Target, a DUF424 family protein from Archaea: MSKQKEMYIKEHNLDSGLMVAVCDTELVGKCFVDGELKLEITEGFYKGEEVTEREVIASLKLATIANLVGKRAIKCAVDNNFIADANVIFVDGVPHAQMVKF

Starting binder, a nanobody: QVQLVESGGGLVQAGGSLRLSCTASGRTSRIYQMAWFRQAPGKEREFLATVSWSSGRTYYMDSVKGRFTISRDKGKNTVYLQMDSLKPEDTAVYYCTATVLDRLSNPYWGQGTQVTVSS

Predicted structure:
């Protein structure tokens, strides 16, 4: 594994299917606020396995829901057509999006 | 519930400048951010820039950073795109969007304004 920080992925099994939480590794434990929106990157929700981009793509193909936070996580999802660029919001400069499949 | 009307498009020569405006009306109290996109004929839609409504913080794609400036006037419910050093490849329909707090993943869209940059 590279010494460069990458992404965390944590899987959550729901009745409706697989939900994954993906964040850039350096964001875990941080909280961002812009107006009425608060983006809190908790370990319980986001800190799972440290993964490569390929592993994120594989998990996103299987997931029915994903919560994505950070420049690398969002770029990965947009570049691979899991989310549209129009679905991305910025909270205190941090990009965030939710993917929902049907 | 939010209507967006873009204006300020037109024909401009390469190297010139143009300022686009987009005014929001309707239920505007919940706007969280506004953004500009463009789409050239036969090309995929391209995100350009966004501004947070509360904080005024901006974000730009590298392709336009340094040439385009997004700004907002909360009192007029209006977002602007100042476009400088225009190139023929900037020719496109320009769209504004508004993201509202109760609908974060699906912004409202305007009808677009044509910008044509001649060489």
């Amino acid at each position: 594994m590279s010494k460069q920080k990458e992404m965390y992925i944590k899987e959550h099994n729901l009745d409706s299917g697989l939900m994954v939480a993906v964040c850039d590794t350096e964001l875990v434990g941080k909280c961002f606020v812009d107006g009425e929106l608060k983006l809190e990157i908790t370990e319980g929700f986001y800190k799972g396995e440290e993964v490569t981009e390929r592993e994120v793509i594989a998990s996103l193909k299987l997931a029915t829901i994903a919560n994505l936070v950070g420049k690398r996580a969002i770029k990965c999802a947009v570049d691979n057509n899991f989310i549209a660029d129009a679905n991305v919001i910025f909270v205190d400069g941090v990009p965030h999006a939710q993917m929902v499949k049907f | 519930q939010v209507q967006l009307v873009e204006s300020g498009g037109g024909l401009v020569q390469a190297g010139g400048s143009l300022r686009l405006s987009c005014t929001a009306s309707g239920r505007t109290s919940r706007i969280y951010q506004m953004a500009w996109f463009r789409q050239a004929p036969g090309k995929e839609r391209e995100f350009l820039a966004t501004v947070s409504w509360s904080s005024g913080r901006t974000y730009y794609m590298d392709s336009v950073k340094g040439r385009f400036t997004i700004s907002r006037d909360k009192g007029k419910n209006t977002v602007y795109l100042q476009m400088d050093s225009l190139k023929p490849e900037d020719t496109a329909v320009y769209y504004c969007t508004a993201t509202v707090l109760d609908r974060l993943s699906n912004p409202y869209w305007g009808q677009g304004t044509q910008v044509t940059v001649s060489s």

The site comprises target residues V33 to L37 and D85 to D92 and their neighbors, where hydrophobic L37, I89 and F90 lie among acidic side chains. All three binder CDR loops and part of the framework meet it. Numbering is sequential along each chain, not by an antibody scheme, and residues belong to the binder unless marked as the target's.

Every structure and outcome here comes from computation, not from measurement. Each design is compared with the parent sequence, the best so far, which changes only when a design improves on it.

## Design 1

How does binding shift, if at all, with T50E, S52A, S55A and L104I?

Prediction: It shifts sharply downward. In the parent sequence, CDR2's S52 and S55 hydrogen-bond to target D34, T50 rests on target F90, and CDR3's L104 covers target L37 and I89. No reliable pose emerges. Losing two hydroxyls or placing a charge beside an aromatic ring could be responsible, but the four effects cannot be separated.

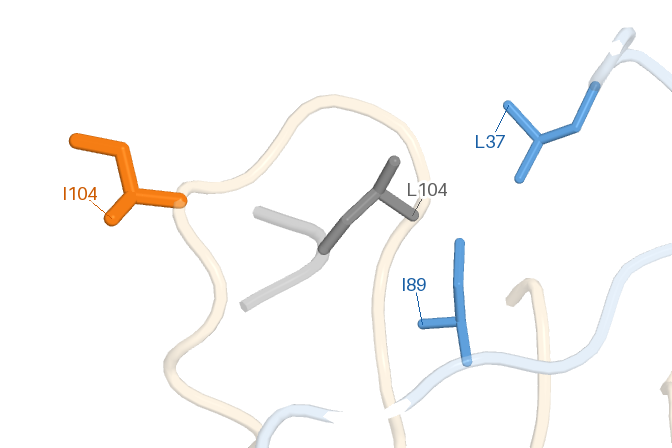
L104I is overlaid on the parent's pose, with the old side chain gray, the new one orange, and target L37 and I89 blue. Throughout, dashed lines are the polar contacts of just the one model drawn; the text goes by what most predictions agree on, which may be fewer bonds.

## Design 2

Would S105P be a step backward?

Prediction: No, a large step forward. This CDR3 position trades a backbone hydrogen bond to target N87 for packing against it, while Y32 replaces Q33 against target I89. Proline restricts the backbone and may hold the loop in a suitable shape. S105P joins the parent sequence.

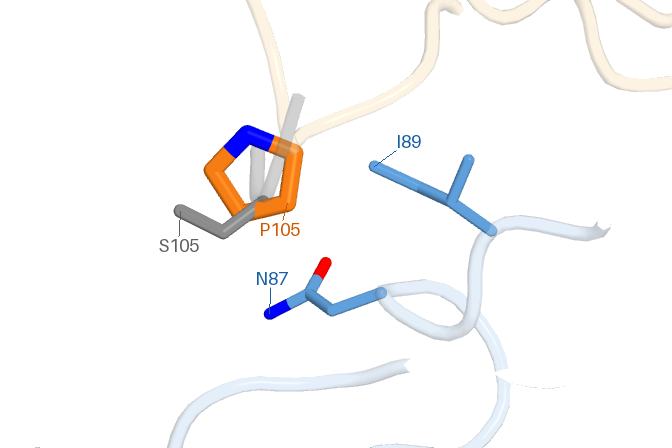
S105P is shown with target N87 and I89.

## Design 3

Would Y32L with L104F compromise the binder's hold?

Prediction: Yes, probably severely. Y32 in CDR1 lies against target D34, L37 and I89 and hydrogen-bonds to the backbone of target F90, while L104 shares the same hydrophobic patch. The mutant cannot be placed with confidence. Leucine lacks tyrosine's ring and hydroxyl, and phenylalanine adds bulk, so either mutation might spoil the fit.

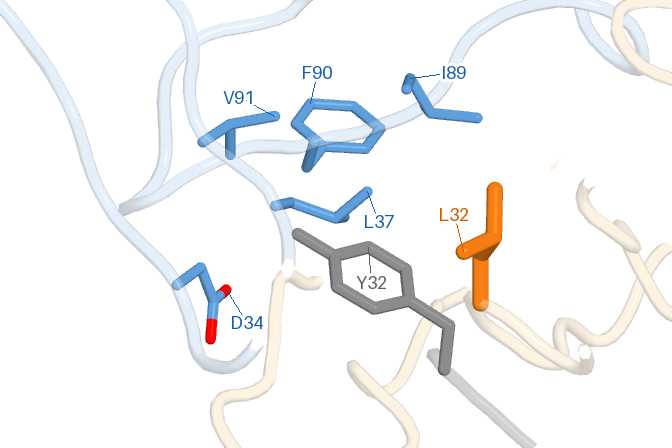
Y32L is shown with target D34, L37, I89 and F90.

## Design 4

Which way, if any, does binding move with V100T, D102E, P105T and N106D?

Prediction: It moves far downward. Within CDR3, positions 100 and 102 make no lasting contact before or after, and 106 loses a glancing one with target N87. T105 exchanges proline's packing for the backbone hydrogen bond that serine makes. This resembles Design 2 in reverse, making the loss of proline the leading suspect.

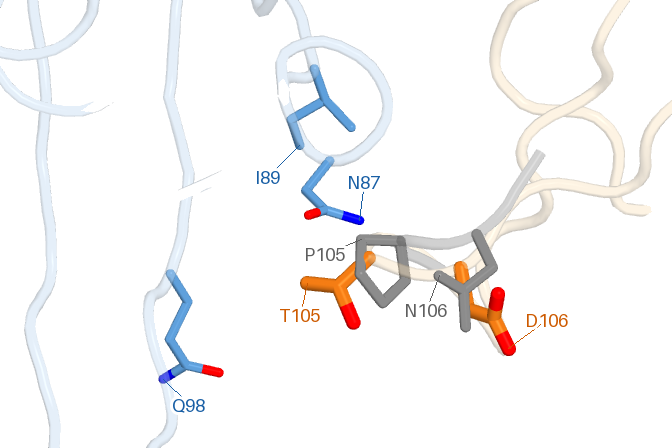
P105T and N106D appear beside target N87, I89 and Q98.

## Design 5

Would Q33K, S52K, S54H and R57T set the binder back?

Prediction: Yes, modelled binding worsens, and the pose changes. Q33 in CDR1 originally hydrogen-bonds to the backbone of target V88 and F90, and S52 to target D34. Now K33 reaches target E11, S59 and L62, K52 pairs with target E49, and H54 and T57 make no stable contact. The new salt bridges apparently cannot replace the original fit.

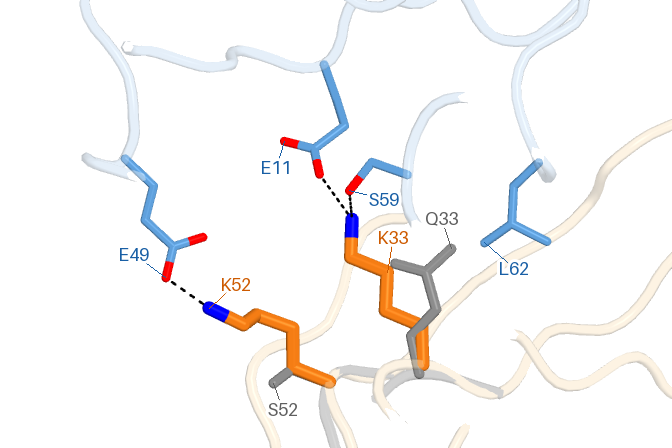
Q33K and S52K appear with target E11, E49, S59 and L62, the old binder overlaid on the new pose.

## Design 6

Are Y32F and R57F likely to loosen the hold?

Prediction: Yes, it is expected to loosen greatly, and no dependable pose results. Phenylalanine supplies neither the hydroxyl of Y32, the probable donor to the backbone of target F90, nor the charge with which CDR2's R57 pairs with target D92. Their separate costs are unknown.

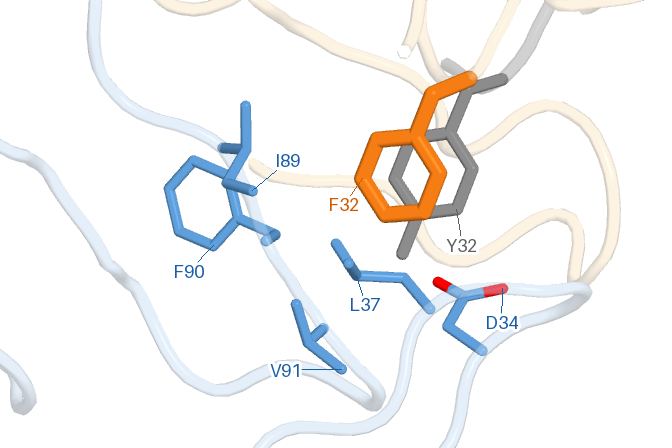
Y32F is shown with target D34, L37, I89 and F90.

## Design 7

How does binding respond to P107H?

Prediction: It falls steeply. P107 in CDR3 sits against target A86, and with histidine there the binder has no convincing placement. A larger, polar ring may fit poorly against this small side chain, or the loop may need proline's rigidity.

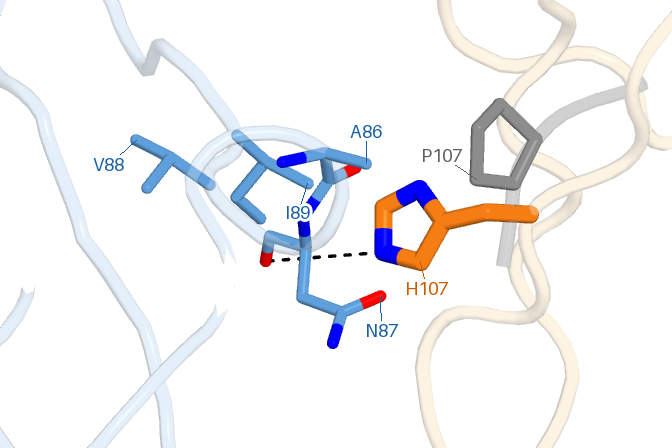
P107H appears beside target A86, N87, V88 and I89.

## Design 8

Would S55K with N106D be a step backward?

Prediction: No, a step forward. S55 offers only a hydrogen bond to target D34. K55 bonds to that residue through its backbone, lies along target D34 and D92, hydrogen-bonds to the backbone of target V33 and forms a salt bridge with target D92. Meanwhile, D106 turns a faint contact with target N87 into a hydrogen bond. Either may help, and both are carried forward.

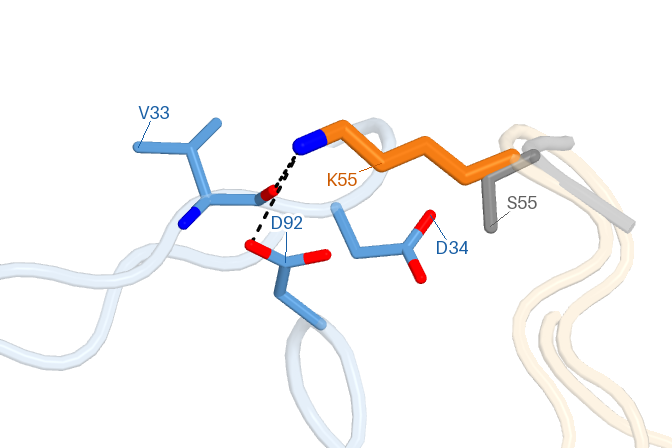
S55K is shown with target V33, D34 and D92.

## Design 9

Would L104F and D106E weaken the grip on the target?

Prediction: Yes, probably by a lot. Both enlarge CDR3 side chains already in contact, L104 with target L37 and I89, and D106 with target N87. Crowding is plausible, but there is no trustworthy pose to confirm it.

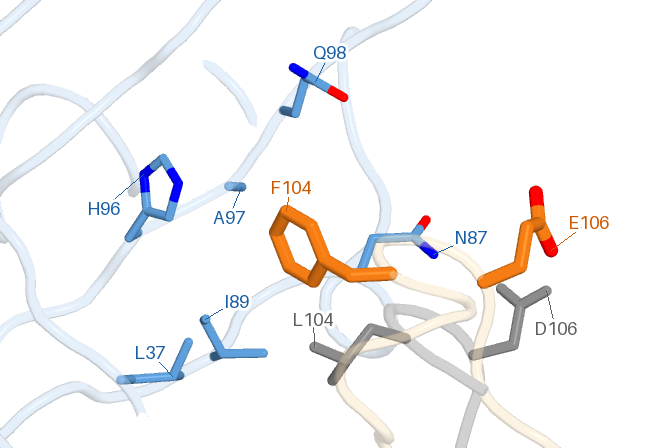
L104F and D106E appear with target L37, N87 and I89.

## Design 10

How does binding shift, if at all, with L104F alone?

Prediction: It shifts far downward, again without a reliable pose. This mutation suffices to explain Design 9 and possibly Design 3. Target L37 and I89 seem to suit leucine's branched shape better than a broad, flat ring, although both are hydrophobic.

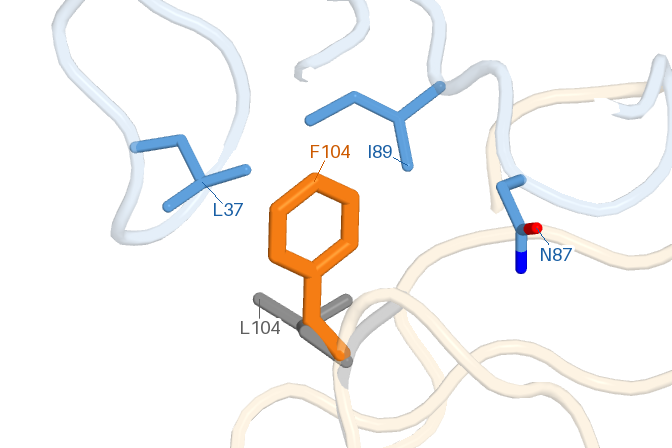
L104F is shown with target L37, N87 and I89.

## Design 11

Would T50V, S52D, Y59L and P105H cost the binder ground?

Prediction: Yes, a great deal. In the parent sequence, T50 and CDR2's Y59 touch target F90, S52 bonds to target D34, and P105 rests on target N87. The new pose is unresolved. Repulsion between D52 and target D34 could contribute, as could losing the tyrosine ring or the proline.

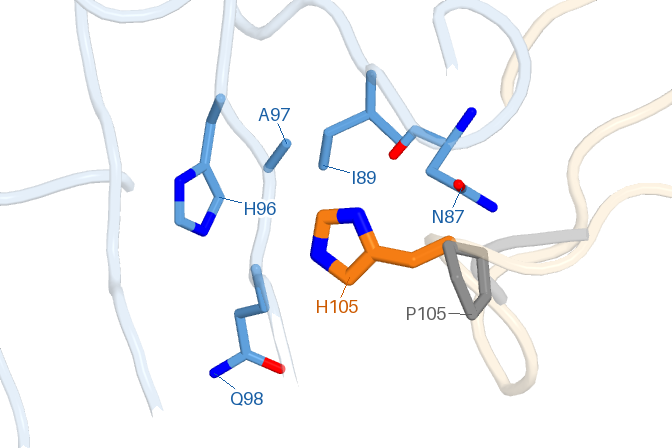
P105H appears beside target N87, I89 and A97.

## Design 12

Is L101N likely to compromise the hold?

Prediction: Yes, severely. L101 in CDR3 leans on target E36 and L37, and the mutant finds no dependable pose. Asparagine is similar in size but polar, which suggests that nonpolar surface matters here.

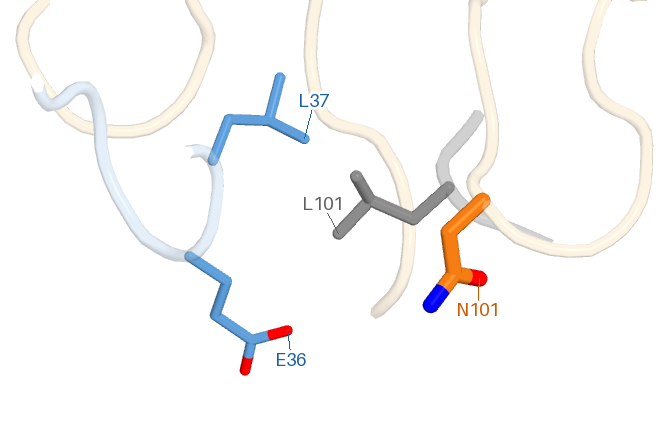
L101N is shown with target E36 and L37.

## Design 13

What happens to binding with R30K, T50S, S54R and D106N?

Prediction: It drops sharply. In the parent sequence, CDR1's R30 pairs with target E36, T50 meets target F90, D106 bonds to target N87, and CDR2's S54 grazes target D34 and G35. S54R is the most drastic chemical change, but without a credible pose the contacts do not identify a cause.

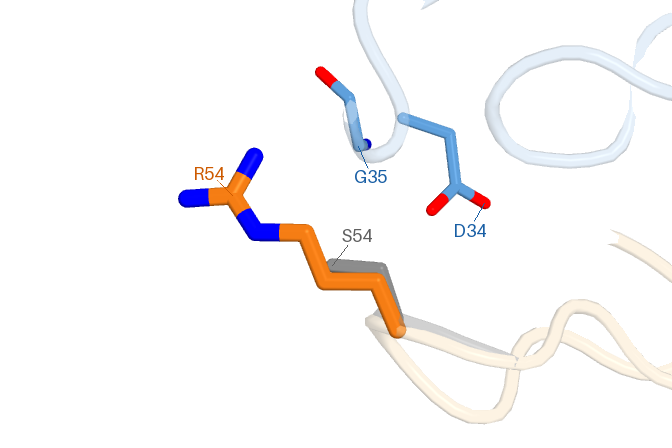
S54R is overlaid on the parent's pose beside target D34 and G35.

## Design 14

Would R30N, T50A, R57S and D102E be a step backward?

Prediction: No, a step forward. N30 gives up the salt bridge to target E36, and S57 loses the one to target D92 while still touching and hydrogen-bonding to that residue. A50 stays against target F90, E102 remains free of steady contact, and Y59 gains target P95. Smaller side chains may let CDR2 settle better, though no mutation is isolated. All four enter the parent sequence.

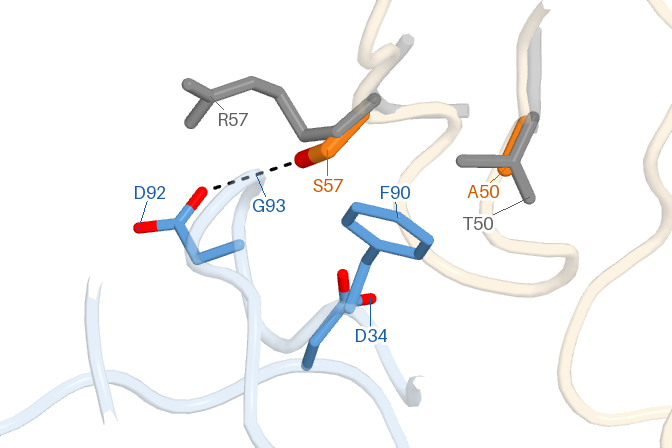
R57S and T50A appear with target D34, F90, D92 and G93.

## Design 15

Would S52G with L104S loosen the hold?

Prediction: Yes, probably greatly. G52 loses the hydrogen bond to target D34, and S104 leaves target L37 and only brushes target I89. Y32, F47 and L101 each lose a contact too. Removing a hydroxyl and a hydrophobic anchor together seems to unsettle the wider interface.

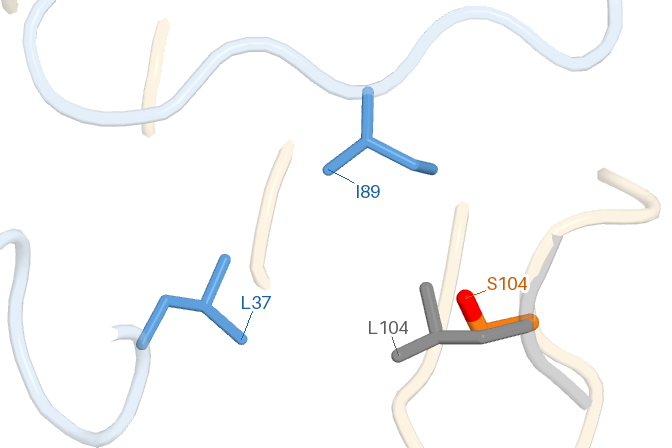
L104S is shown with target L37 and I89.

## Design 16

How does binding shift with L101N and P105M?

Prediction: It shifts downward. N101 loses target L37 and scarcely reaches target E36. M105 makes a backbone hydrogen bond to target N87 and contacts target I89 and A97, while D106 loses its bond. The decline is milder than for L101N alone, but the parent sequence differs, so methionine cannot be credited.

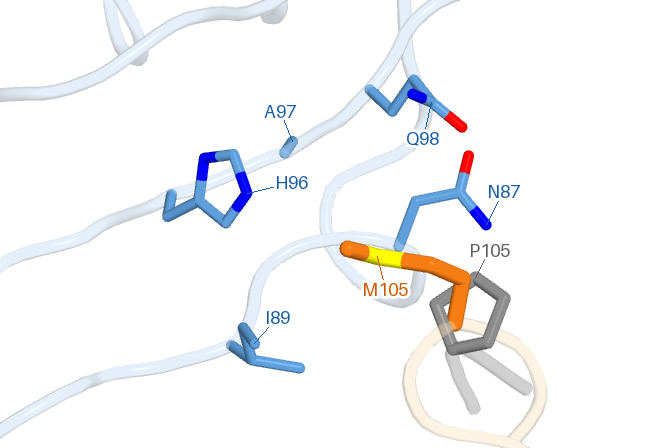
P105M appears beside target N87, I89 and A97.

## Design 17

Would Y32F and P105T set the binder back?

Prediction: Yes, modelled binding worsens greatly. F32 still lies against the target but loses the hydrogen bond to the backbone of target F90. T105 swaps packing for a backbone bond to target N87, and Q33, D106 and P107 each lose a contact. Both the missing hydroxyl and a looser CDR3 may contribute.

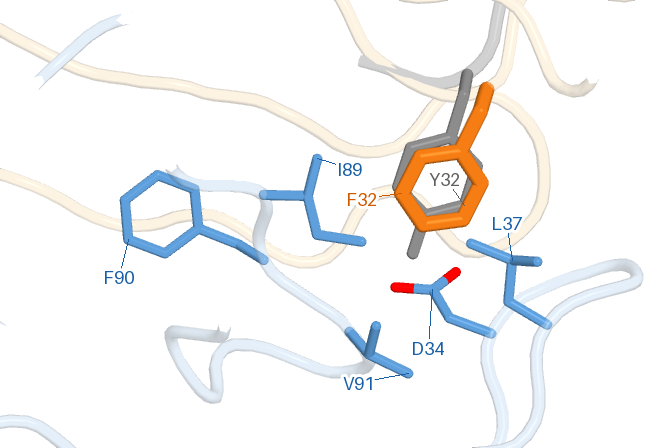
Y32F is shown with target D34, L37, F90 and V91.

## Design 18

Are K55R and P107A likely to compromise the hold?

Prediction: Yes, severely. R55 retains the salt bridge to target D92 but loses the packing there and the backbone bond to target D34. A107 hardly reaches target A86, and D106 no longer bonds to target N87. Design 7 casts suspicion on losing P107, though arginine may also cost something.

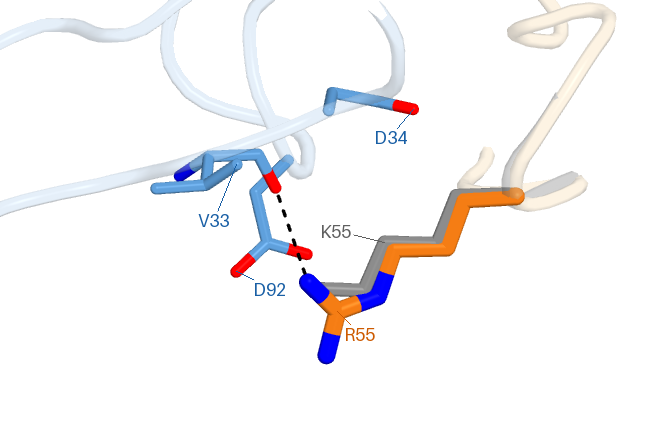
K55R appears with target V33, D34 and D92.

## Design 19

How does binding shift, if at all, with K55S?

Prediction: It shifts far downward. Serine keeps only a hydrogen bond to target D34. S57 also loses target D92, and Y59 loses target P95. This lone reversal suggests that lysine's reach and charge link the two target aspartates and support neighboring CDR2 contacts.

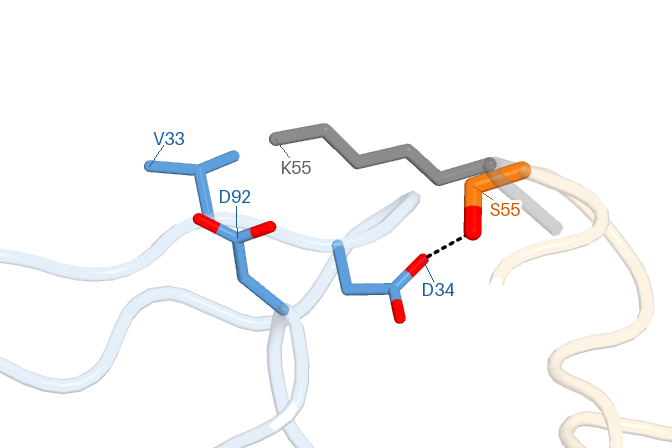
K55S is shown with target V33, D34 and D92.

## What the target wants

The best overall is Design 14, predicted to bind far better than the start: QVQLVESGGGLVQAGGSLRLSCTASGRTSNIYQMAWFRQAPGKEREFLAAVSWSKGSTYYMDSVKGRFTISRDKGKNTVYLQMDSLKPEDTAVYYCTATVLERLPDPYWGQGTQVTVSS

It carries R30N, T50A, S55K, R57S, D102E, S105P and N106D, and its interface is modelled with confidence.

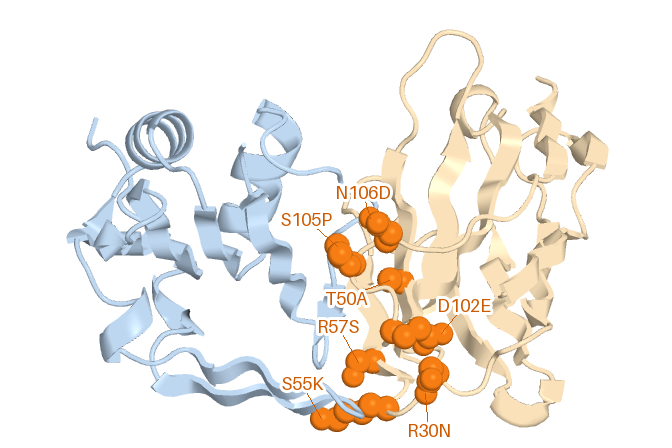
The final complex shows the target in pale blue, the binder in pale orange, and side chains that differ from the start as orange spheres.

The predictions favor leucines at 101 and 104 against the hydrophobic patch around target L37, prolines at 105 and 107 along target A86 and N87, and lysine at 55 between target D34 and D92. Single mutations support each of these choices.

With less certainty, since they change only in combination, the predictions favor Y32 and Q33 as hydrogen-bond partners for the target backbone, S52 for target D34, D106 for target N87, Y59 against target F90, and small residues at 50 and 57. The salt bridges from R30 and R57 appear dispensable, so this acidic site seems to reward well-placed positive charge more than its amount.

The predictions argue against an aromatic ring at 104, a polar residue at 101, a short neutral side chain at 55, and replacing either CDR3 proline.